# Substitutions in an antibody Fv against a bacterial dehydratase

The target is a putative bacterial pterin-4-alpha-carbinolamine dehydratase, possibly one domain of a larger protein. The site is mostly helical, combining a central stretch of the chain with residues near both termini. All structures and outcomes here are computed predictions, with no binding measurements behind them.

Target sequence: MKRLSEYPCAATPKGAPKLTDEQQRELVQQIVDWQIELNSGTAQLSRVYQVDNFVQAMAFANQITLIAEDGNHHPALLVEWGRIRVSWWSHSIGGLHLNDFVMAAKTDEIYNAL

Starting Fv: VH: QVQLVQSGAEVKKPGSSVKVSCKASGGSLTRFLISWVRQAPGQGLEWMGWIIPKTGRTNYAQKFQGRVIITADESSNTAYMELNSLKSEDTAVYYCAKLLTGLFVPSGGGSKYDEDIWGQGTMVTVSS VL: DIVLTQTPLSLPVSLGDQASISCRSSQSLDTPGIGVQLHWYLQKPGQSPKLLIYKASDRYSGVPDRFSGSGSGTDFTLKISRVEAEDLGVYFCSQHILLKTATFGAGTKLELK

A model of the two together, with the target as the first chain:
């Protein structure tokens, strides 16, 4: 399996199966700083990034726009001074799909390249 | 102020390899993406590839795929570009650079938040 | 791959002239979230390229206001209102986005008549 970050950006089709817990545990090994959290019963990938200030947090969010628009698959972003929380999940299935792990890995690459 | 300082000029024979170094000073190499760009005498600029030093992930221009190897060493704060199977047309100045990331910044703040930084260049001459 | 086509390739001028350089992209450079990603560099003999204009129209730090850029989509222009001796050299347009490929135009040599 190639690096998650090298897969194309994509949205999850309606009706696609959710990942099993075993599949999630395997995939999370490529994105070790992310957590799988339940938010009102919906599994989501979440990570908080530390940055220098509010301008850098906004800059990071704007770079995420590129991959979100490329795949027509959009995260939740909470932007604060010095930090940004990014959450990925597939709204169409109310849970996690391979595409969410791909987007999380690409988000990490953006952070590591800024 | 971050600076990129490159290794000295090299003269190589066809068929050999060259490895150019690019050392960051005034900041950690692992905080930005490093690109390599070359320029043959009297010619334009040609992007070769980039590396994310923190992860080792690379992306190479199709023209150089299979001949170029870009690496980074966090402990020495240095990136490297190796070009194999040299030909006379590989004679060029090789630059390492941190290019703009394309950030949005407040008015007048471009260089404060997003910098364009080039090494001084390394002349590589390939001749028999 | 994105192709950048510069015109002219050579631009002879007298000091004090207005100069205009064109760059055309094979694809739109309008980029969601981060704006237009077309940049202009000047390279003087024996030096590394130096950024002049980023995002089509924004002057980089320390760049005189006689340099201006304009354009969007696929068509871009760099103008010098009054050429000075220090402005001579080769001008490149460039496109690059974080984690994507980078492309440079072939260059426009600004030189004395």
């Amino acid at each position: 399996m190639k690096r998650l970050s090298e897969y194309p950006c994509a949205a999850t089709p309606k009706g696609a199966p959710k990942l099993t817990d075993e599949q999630q545990r395997e995939l999370v090994q490529q994105i070790v700083d992310w957590q799988i959290e339940l938010n009102s019963g919906t599994a989501q990938l979440s990570r908080v990034y530390q940055v220098d200030n509010f301008v850098q947090a906004m800059a990071f969010a704007n770079q995420i726009t590129l991959i979100a628009e490329d795949g027509n698959h959009h995260p939740a972003l909470l932007v604060e001074w010095g930090r940004i929380r990014v959450s990925w999940w597939s709204h169409s299935i109310g849970g996690l799909h391979l595409n969410d792990f791909v987007m999380a890995a690409k988000t990490d690459e953006i952070y590591n390249a800024l | 102020q971050v600076q990129l300082v490159q290794s000295g000029a090299e003269v190589k024979k066809p068929g050999s390899s060259v490895k150019v170094s690019c050392k960051a000073s005034g900041g950690s190499l692992t905080r930005f993406l490093i690109s390599w760009v070359r320029q043959a005498p009297g010619q334009g600029l040609e992007w070769m590839g980039w590396i994310i030093p923190k992860t080792g992930r690379t992306n190479y221009a199709q023209k150089f795929q299979g001949r170029v190897i870009i690496t980074a060493d966090e402990s020495s704060n240095t990136a490297y570009m190796e070009l194999n199977s040299l030909k006379s047309e590989d004679t060029a100045v090789y630059y390492c650079a941190k290019l703009l990331t394309g950030l949005f910044v407040p008015s007048g703040g471009g260089s404060k938040y997003d910098e364009d930084i080039w090494g001084q260049g390394t002349m590589v001459t390939v001749s028999s | 791959d994105i192709v950048l086509t510069q015109t002219p390739l050579s631009l002879p001028v007298s000091l004090g002239d207005q100069a205009s350089i064109s760059c055309r992209s094979s694809q739109s450079l309008d980029t969601p979230g981060i704006g237009v990603q077309l940049h202009w560099y000047l390279q003087k003999p024996g030096q590394s390229p130096k950024l002049l204009i980023y995002k089509a129209s924004d002057r980089y730090s320390g760049v005189p206001d006689r340099f201006s850029g304009s354009g969007s989509g696929t068509d871009f222009t760099l103008k010098i209102s009054r050429v000075e001796a220090e402005d001579l050299g080769v001008y490149f347009c460039s496109q690059h986005i974080l984690l994507k490929t980078a492309t440079f135009g072939a260059g426009t040599k600004l030189e004395l008549k």

HC and LC mark the binder's heavy and light chains, each numbered sequentially. Every variant is built on and compared with the template, the best design so far.

Initially, HC Leu33, Ile52, Lys54 and Thr101 and LC Leu98 and Leu99 gather around target Glu109 to Leu114. HC Arg57 forms salt bridges with target Glu6 and Glu109, while CDR-H3 and CDR-L1 reach the helical stretch from Val55 to Glu69.

## HC Leu103Val

The predicted effect of HC Leu103Val on target engagement is negligible. Both side chains rest against target Ala59, so the shorter valine appears sufficient for this small hydrophobic contact. The template keeps leucine.

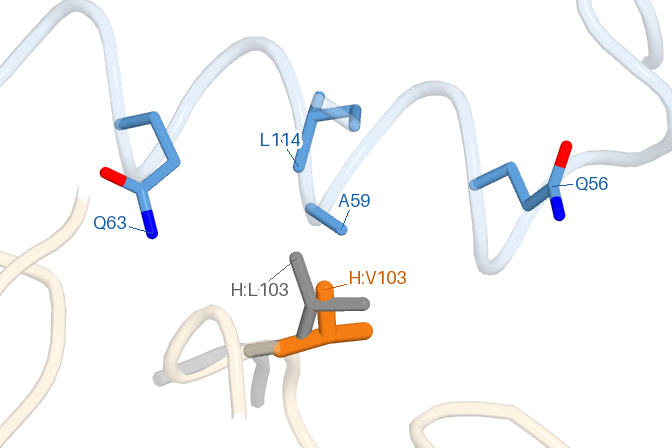
HC Leu103Val near target Gln56, Ala59, Gln63 and Leu114, with the old side chain gray, the new one orange and target residues blue. Dashes in these pictures mark polar contacts in a single prediction; the text goes by what most predictions agree on, which may be fewer bonds.

## HC Phe32Arg

Carrying HC Phe32Arg, the binder is predicted to bind better and becomes the template. Phenylalanine only grazes target Ala113, and arginine only grazes Asn112, so the benefit is probably indirect. Neighboring HC Arg31 now lies against target Tyr111 and Asn112 and hydrogen-bonds to the Tyr111 backbone. HC Arg57 also loses a close, potentially repulsive approach to target Arg3.

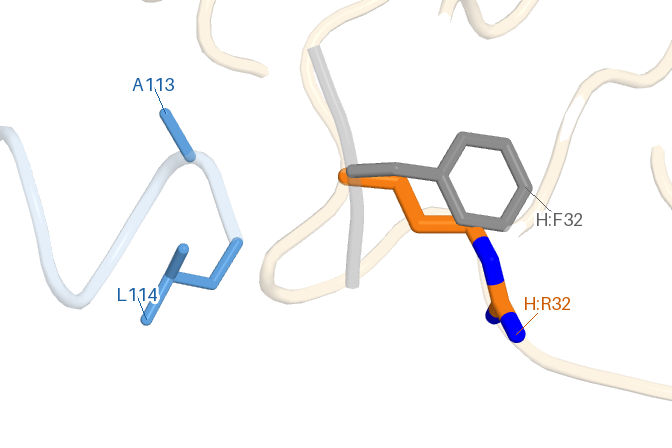
HC Phe32Arg beside target Ala113 and Leu114.

## LC Gly33Leu

After LC Gly33Leu, the modelled binder likely binds as before. Leucine packs against target Asn62 and Thr65, which glycine hardly reaches, but LC Thr31 loses target Leu66 and LC Ile34 trades Gln63 for Leu66. Contact seems mostly redistributed, and the template stands.

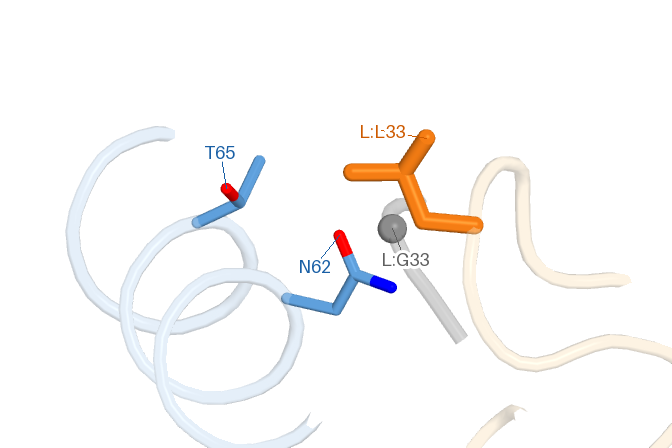
LC Gly33Leu beside target Asn62 and Thr65.

## HC Arg32Phe, Thr101Lys and Gly102Leu with LC Pro32Glu

Together, HC Arg32Phe, Thr101Lys, Gly102Leu and LC Pro32Glu sharply reduce predicted engagement and are dropped. With phenylalanine restored, HC Arg31 leaves target Tyr111 and Asn112, and HC Arg57 again approaches Arg3. HC Lys101 bonds to the target Ala113 backbone, replacing a backbone hydrogen bond to Gln63, which HC Leu102 merely brushes. LC Glu32 gives up proline's packing on target Glu69 and may be repelled by that acid. No single substitution can be blamed.

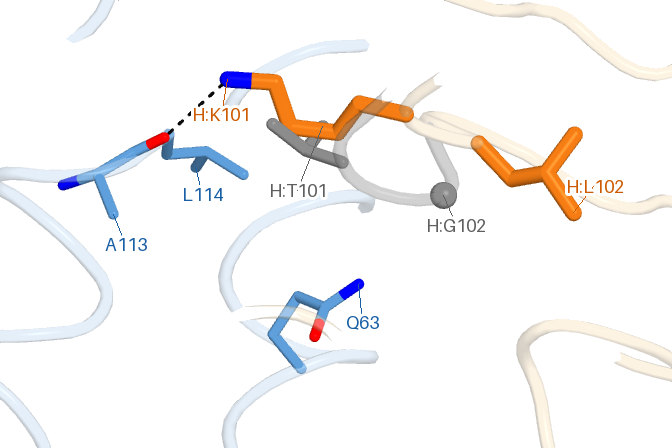
HC Thr101Lys and Gly102Leu with target Gln63, Ala113 and Leu114.

## HC Gly102Gln and Leu103Val with LC Ile34Val and Leu99Tyr

Carrying HC Gly102Gln, Leu103Val, LC Ile34Val and Leu99Tyr, the binder is expected to bind worse, so the template stays. LC Tyr99 reaches target Ile67 and Lys106 and hydrogen-bonds to Glu109, but loses leucine's contact with Ile110. HC Val103 leaves target Ala59, HC Gln102 adds little, and LC Val34 exchanges target Asn62 for Leu66. Lost hydrophobic packing may outweigh the new hydrogen bond.

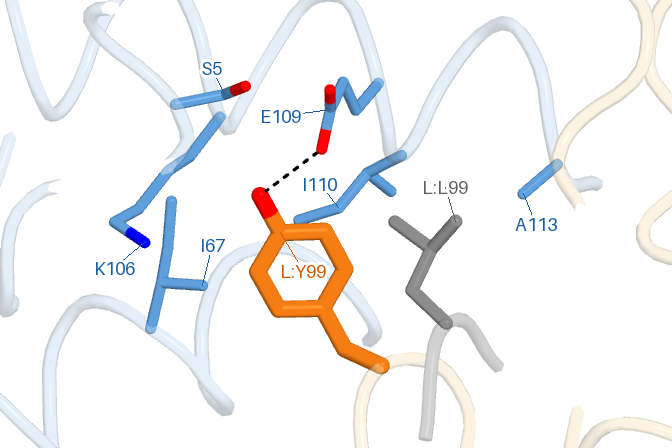
LC Leu99Tyr among target Ser5, Ile67, Lys106, Glu109, Ile110 and Ala113.

## HC Gly56Met with LC Ile34Leu

After HC Gly56Met and LC Ile34Leu, predicted binding is about the same, and neither is kept. Methionine finds no lasting contact where glycine skims target Arg3. Leucine, an isomer of isoleucine, preserves the packing against target Asn62 and Gln63.

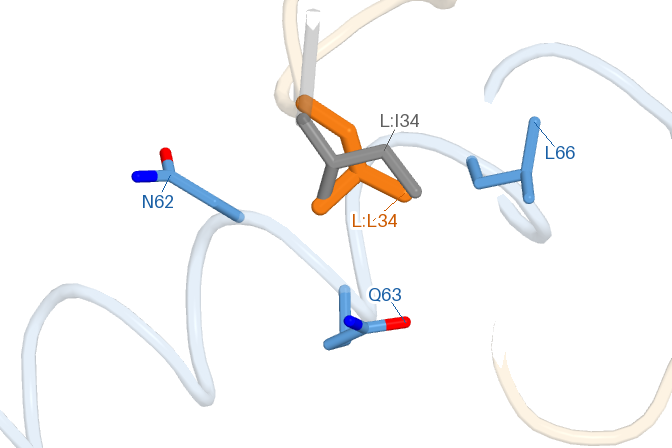
LC Ile34Leu with target Asn62, Gln63 and Leu66.

## HC Ile52Tyr

The effect of HC Ile52Tyr is a large drop in predicted engagement, and it is discarded. Isoleucine sits against target Glu109 and Asn112, whereas the tyrosine variant cannot be placed reliably on the target. An aromatic ring may be too bulky here, though no trustworthy contacts exist to confirm that.

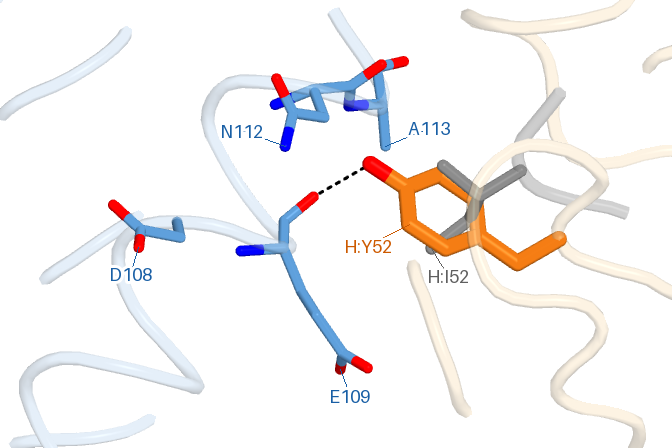
HC Ile52Tyr near target Asp108, Glu109, Asn112 and Ala113.

## LC Thr31Val and Gly33Leu

Carrying LC Thr31Val and Gly33Leu, the binder is predicted to bind like the template, which is retained. Valine resembles threonine in shape and keeps the contact with target Leu66. Leucine meets target Thr65, but LC Ile34 shifts from Asn62 and Gln63 to Leu66, and LC Leu98 loses Ile110. Gains and losses plausibly cancel.

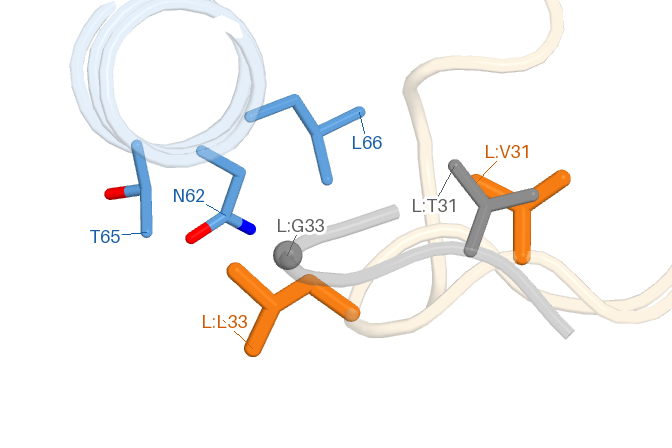
LC Thr31Val and Gly33Leu with target Asn62, Thr65 and Leu66.

## HC Tyr113Asn

After HC Tyr113Asn, the modelled binder likely binds much as before, and the template is unchanged. The ring's packing on target Val55 disappears, and asparagine only just reaches Gln56. HC Phe104 now settles against target Gln56 and Ala59, perhaps compensating.

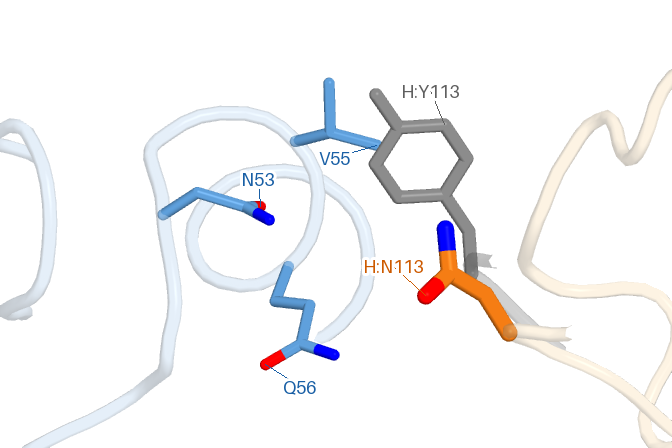
HC Tyr113Asn near target Asn53, Val55 and Gln56.

## HC Leu33Thr and Ile52Phe with LC Pro32Leu and Gly33Arg

With HC Leu33Thr, Ile52Phe, LC Pro32Leu and Gly33Arg, predicted engagement falls far below the template's, and the set is dropped. In the template, these positions meet target Ala113, Glu109 and Asn112 on the HC side and Glu69, Asn62 and Thr65 on the LC side. The variant has no dependable pose. Another aromatic at HC 52 is the natural suspect, but the other substitutions could contribute.

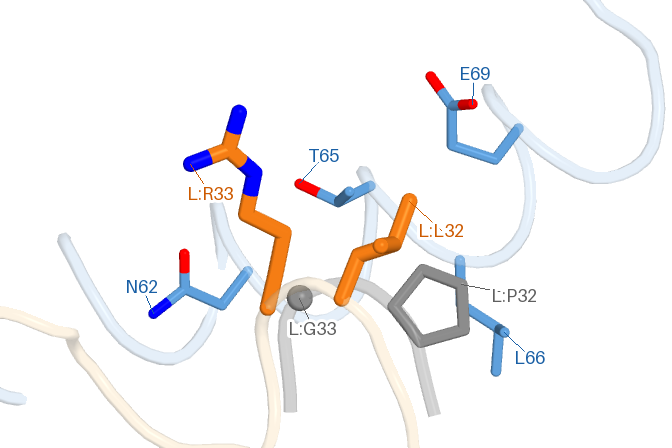
LC Pro32Leu and Gly33Arg, overlaid on the template's pose, with target Asn62, Thr65, Leu66 and Glu69.

## HC Phe104Gly with LC Thr31Val, Gly33Leu and Ile34Val

Carrying HC Phe104Gly, LC Thr31Val, Gly33Leu and Ile34Val, the binder is predicted to bind better, and all four enter the template. HC Phe104 has no stable contact, while glycine lightly touches target Ala59 and Asn62. LC Leu33 covers target Asn62 and Thr65, LC Val34 moves to Leu66, and LC Val31 only grazes that leucine. HC Arg57 gains a salt bridge to target Glu6. Since Thr31Val and Gly33Leu were neutral as a pair, the two smaller side chains may help the loops settle, though neither is tested alone.

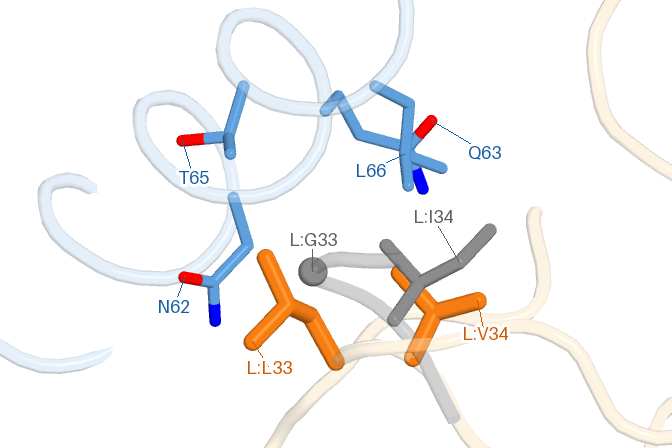
LC Gly33Leu and Ile34Val with target Asn62, Gln63, Thr65 and Leu66.

## HC Leu33Trp

After HC Leu33Trp, the binder is expected to bind more loosely, so leucine stays. Both residues pack against target Ala113, and the contacts do not explain the decline. The large indole may simply fit less comfortably.

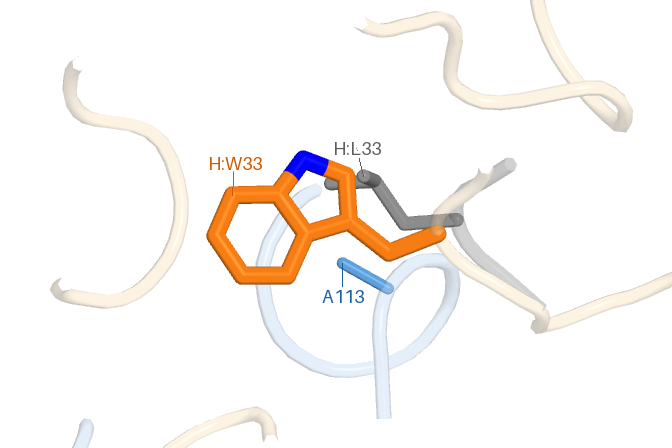
HC Leu33Trp beside target Ala113.

## HC Arg32Glu, Thr55Ser, Arg57Met and Gly102Tyr

HC Arg32Glu, Thr55Ser, Arg57Met and Gly102Tyr together reduce predicted engagement and are not kept. Uncharged methionine cannot maintain arginine's salt bridges to target Glu6 and Glu109, and both LC Leu98 and Leu99 lose Ala113. New contacts do form: HC Glu32 makes a backbone hydrogen bond with target Asn112, HC Ser55 bonds to Glu109, and HC Tyr102 packs against Ala59 and Leu114. These apparently fail to offset the losses.

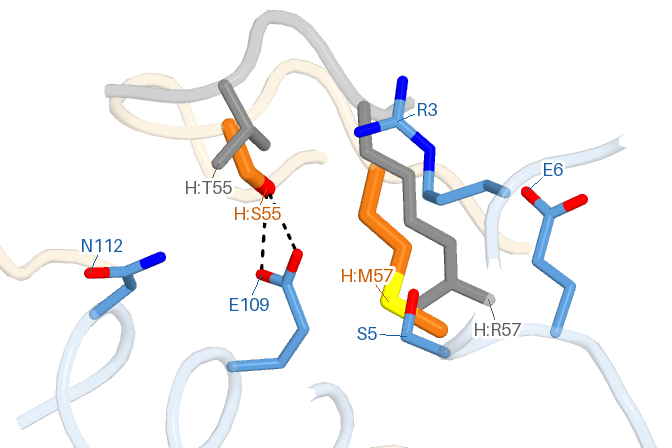
HC Thr55Ser and Arg57Met with target Arg3, Ser5, Glu6, Glu109 and Asn112.

## HC Tyr113Met with LC His96Tyr

Carrying HC Tyr113Met and LC His96Tyr, the binder is predicted to bind better and becomes the template. HC Tyr113 lies on target Asn53 and Val55, whereas flexible methionine reaches Gln56, Ala59 and Leu114, linking the central helix to the C-terminus. HC Leu103 shifts from target Ala59 to Gln63. Methionine offers the clearer explanation, since neither residue at LC 96 holds a target contact, but an indirect contribution from LC Tyr96 remains possible.

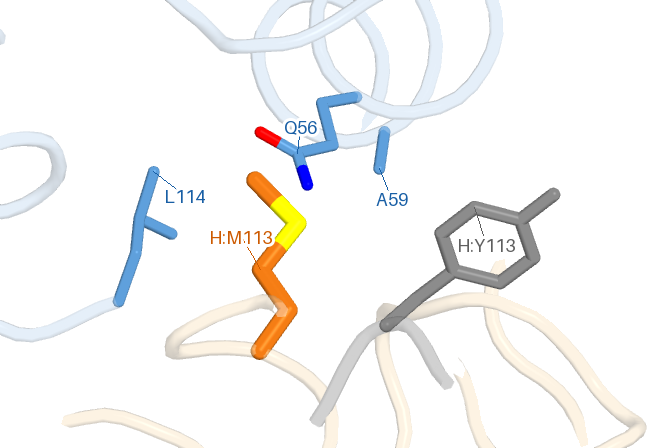
HC Tyr113Met with target Gln56, Ala59 and Leu114, the preceding binder overlaid on the variant's pose.

## The resulting design

The best design carries HC Phe32Arg, Phe104Gly and Tyr113Met with LC Thr31Val, Gly33Leu, Ile34Val and His96Tyr. It is predicted to bind far better than the starting Fv, with a confidently modelled interface.

Final Fv: VH: QVQLVQSGAEVKKPGSSVKVSCKASGGSLTRRLISWVRQAPGQGLEWMGWIIPKTGRTNYAQKFQGRVIITADESSNTAYMELNSLKSEDTAVYYCAKLLTGLGVPSGGGSKMDEDIWGQGTMVTVSS VL: DIVLTQTPLSLPVSLGDQASISCRSSQSLDVPLVGVQLHWYLQKPGQSPKLLIYKASDRYSGVPDRFSGSGSGTDFTLKISRVEAEDLGVYFCSQYILLKTATFGAGTKLELK

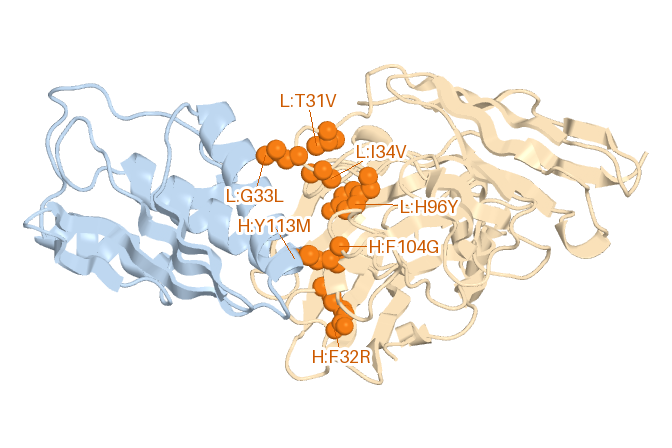
The whole complex, with the target pale blue, the binder pale orange and side chains that differ from the start as orange spheres.

## What this target wants from a binder

The predictions favor medium-sized aliphatic side chains around target Glu109 to Leu114, supplied by HC Leu33 and Ile52 and LC Leu98 and Leu99. They favor a positive charge at HC 57, facing target Glu6 and Glu109, and arginine at HC 32, which seems to help HC Arg31 meet Tyr111 and Asn112.

The central helix appears more tolerant. The favored combinations place methionine at HC 113 against target Gln56, Ala59 and Leu114, leucine at LC 33 against Asn62 and Thr65, and small residues at HC 104 and LC 34.

Avoid aromatics at HC 52 and tryptophan at HC 33. Replacing HC Thr101, Gly102 or Arg57, or LC Pro32 or Leu99, also looks unfavorable, although that evidence comes only from combined substitutions. Added contacts alone do not ensure better predicted binding, especially when existing packing or salt bridges are lost.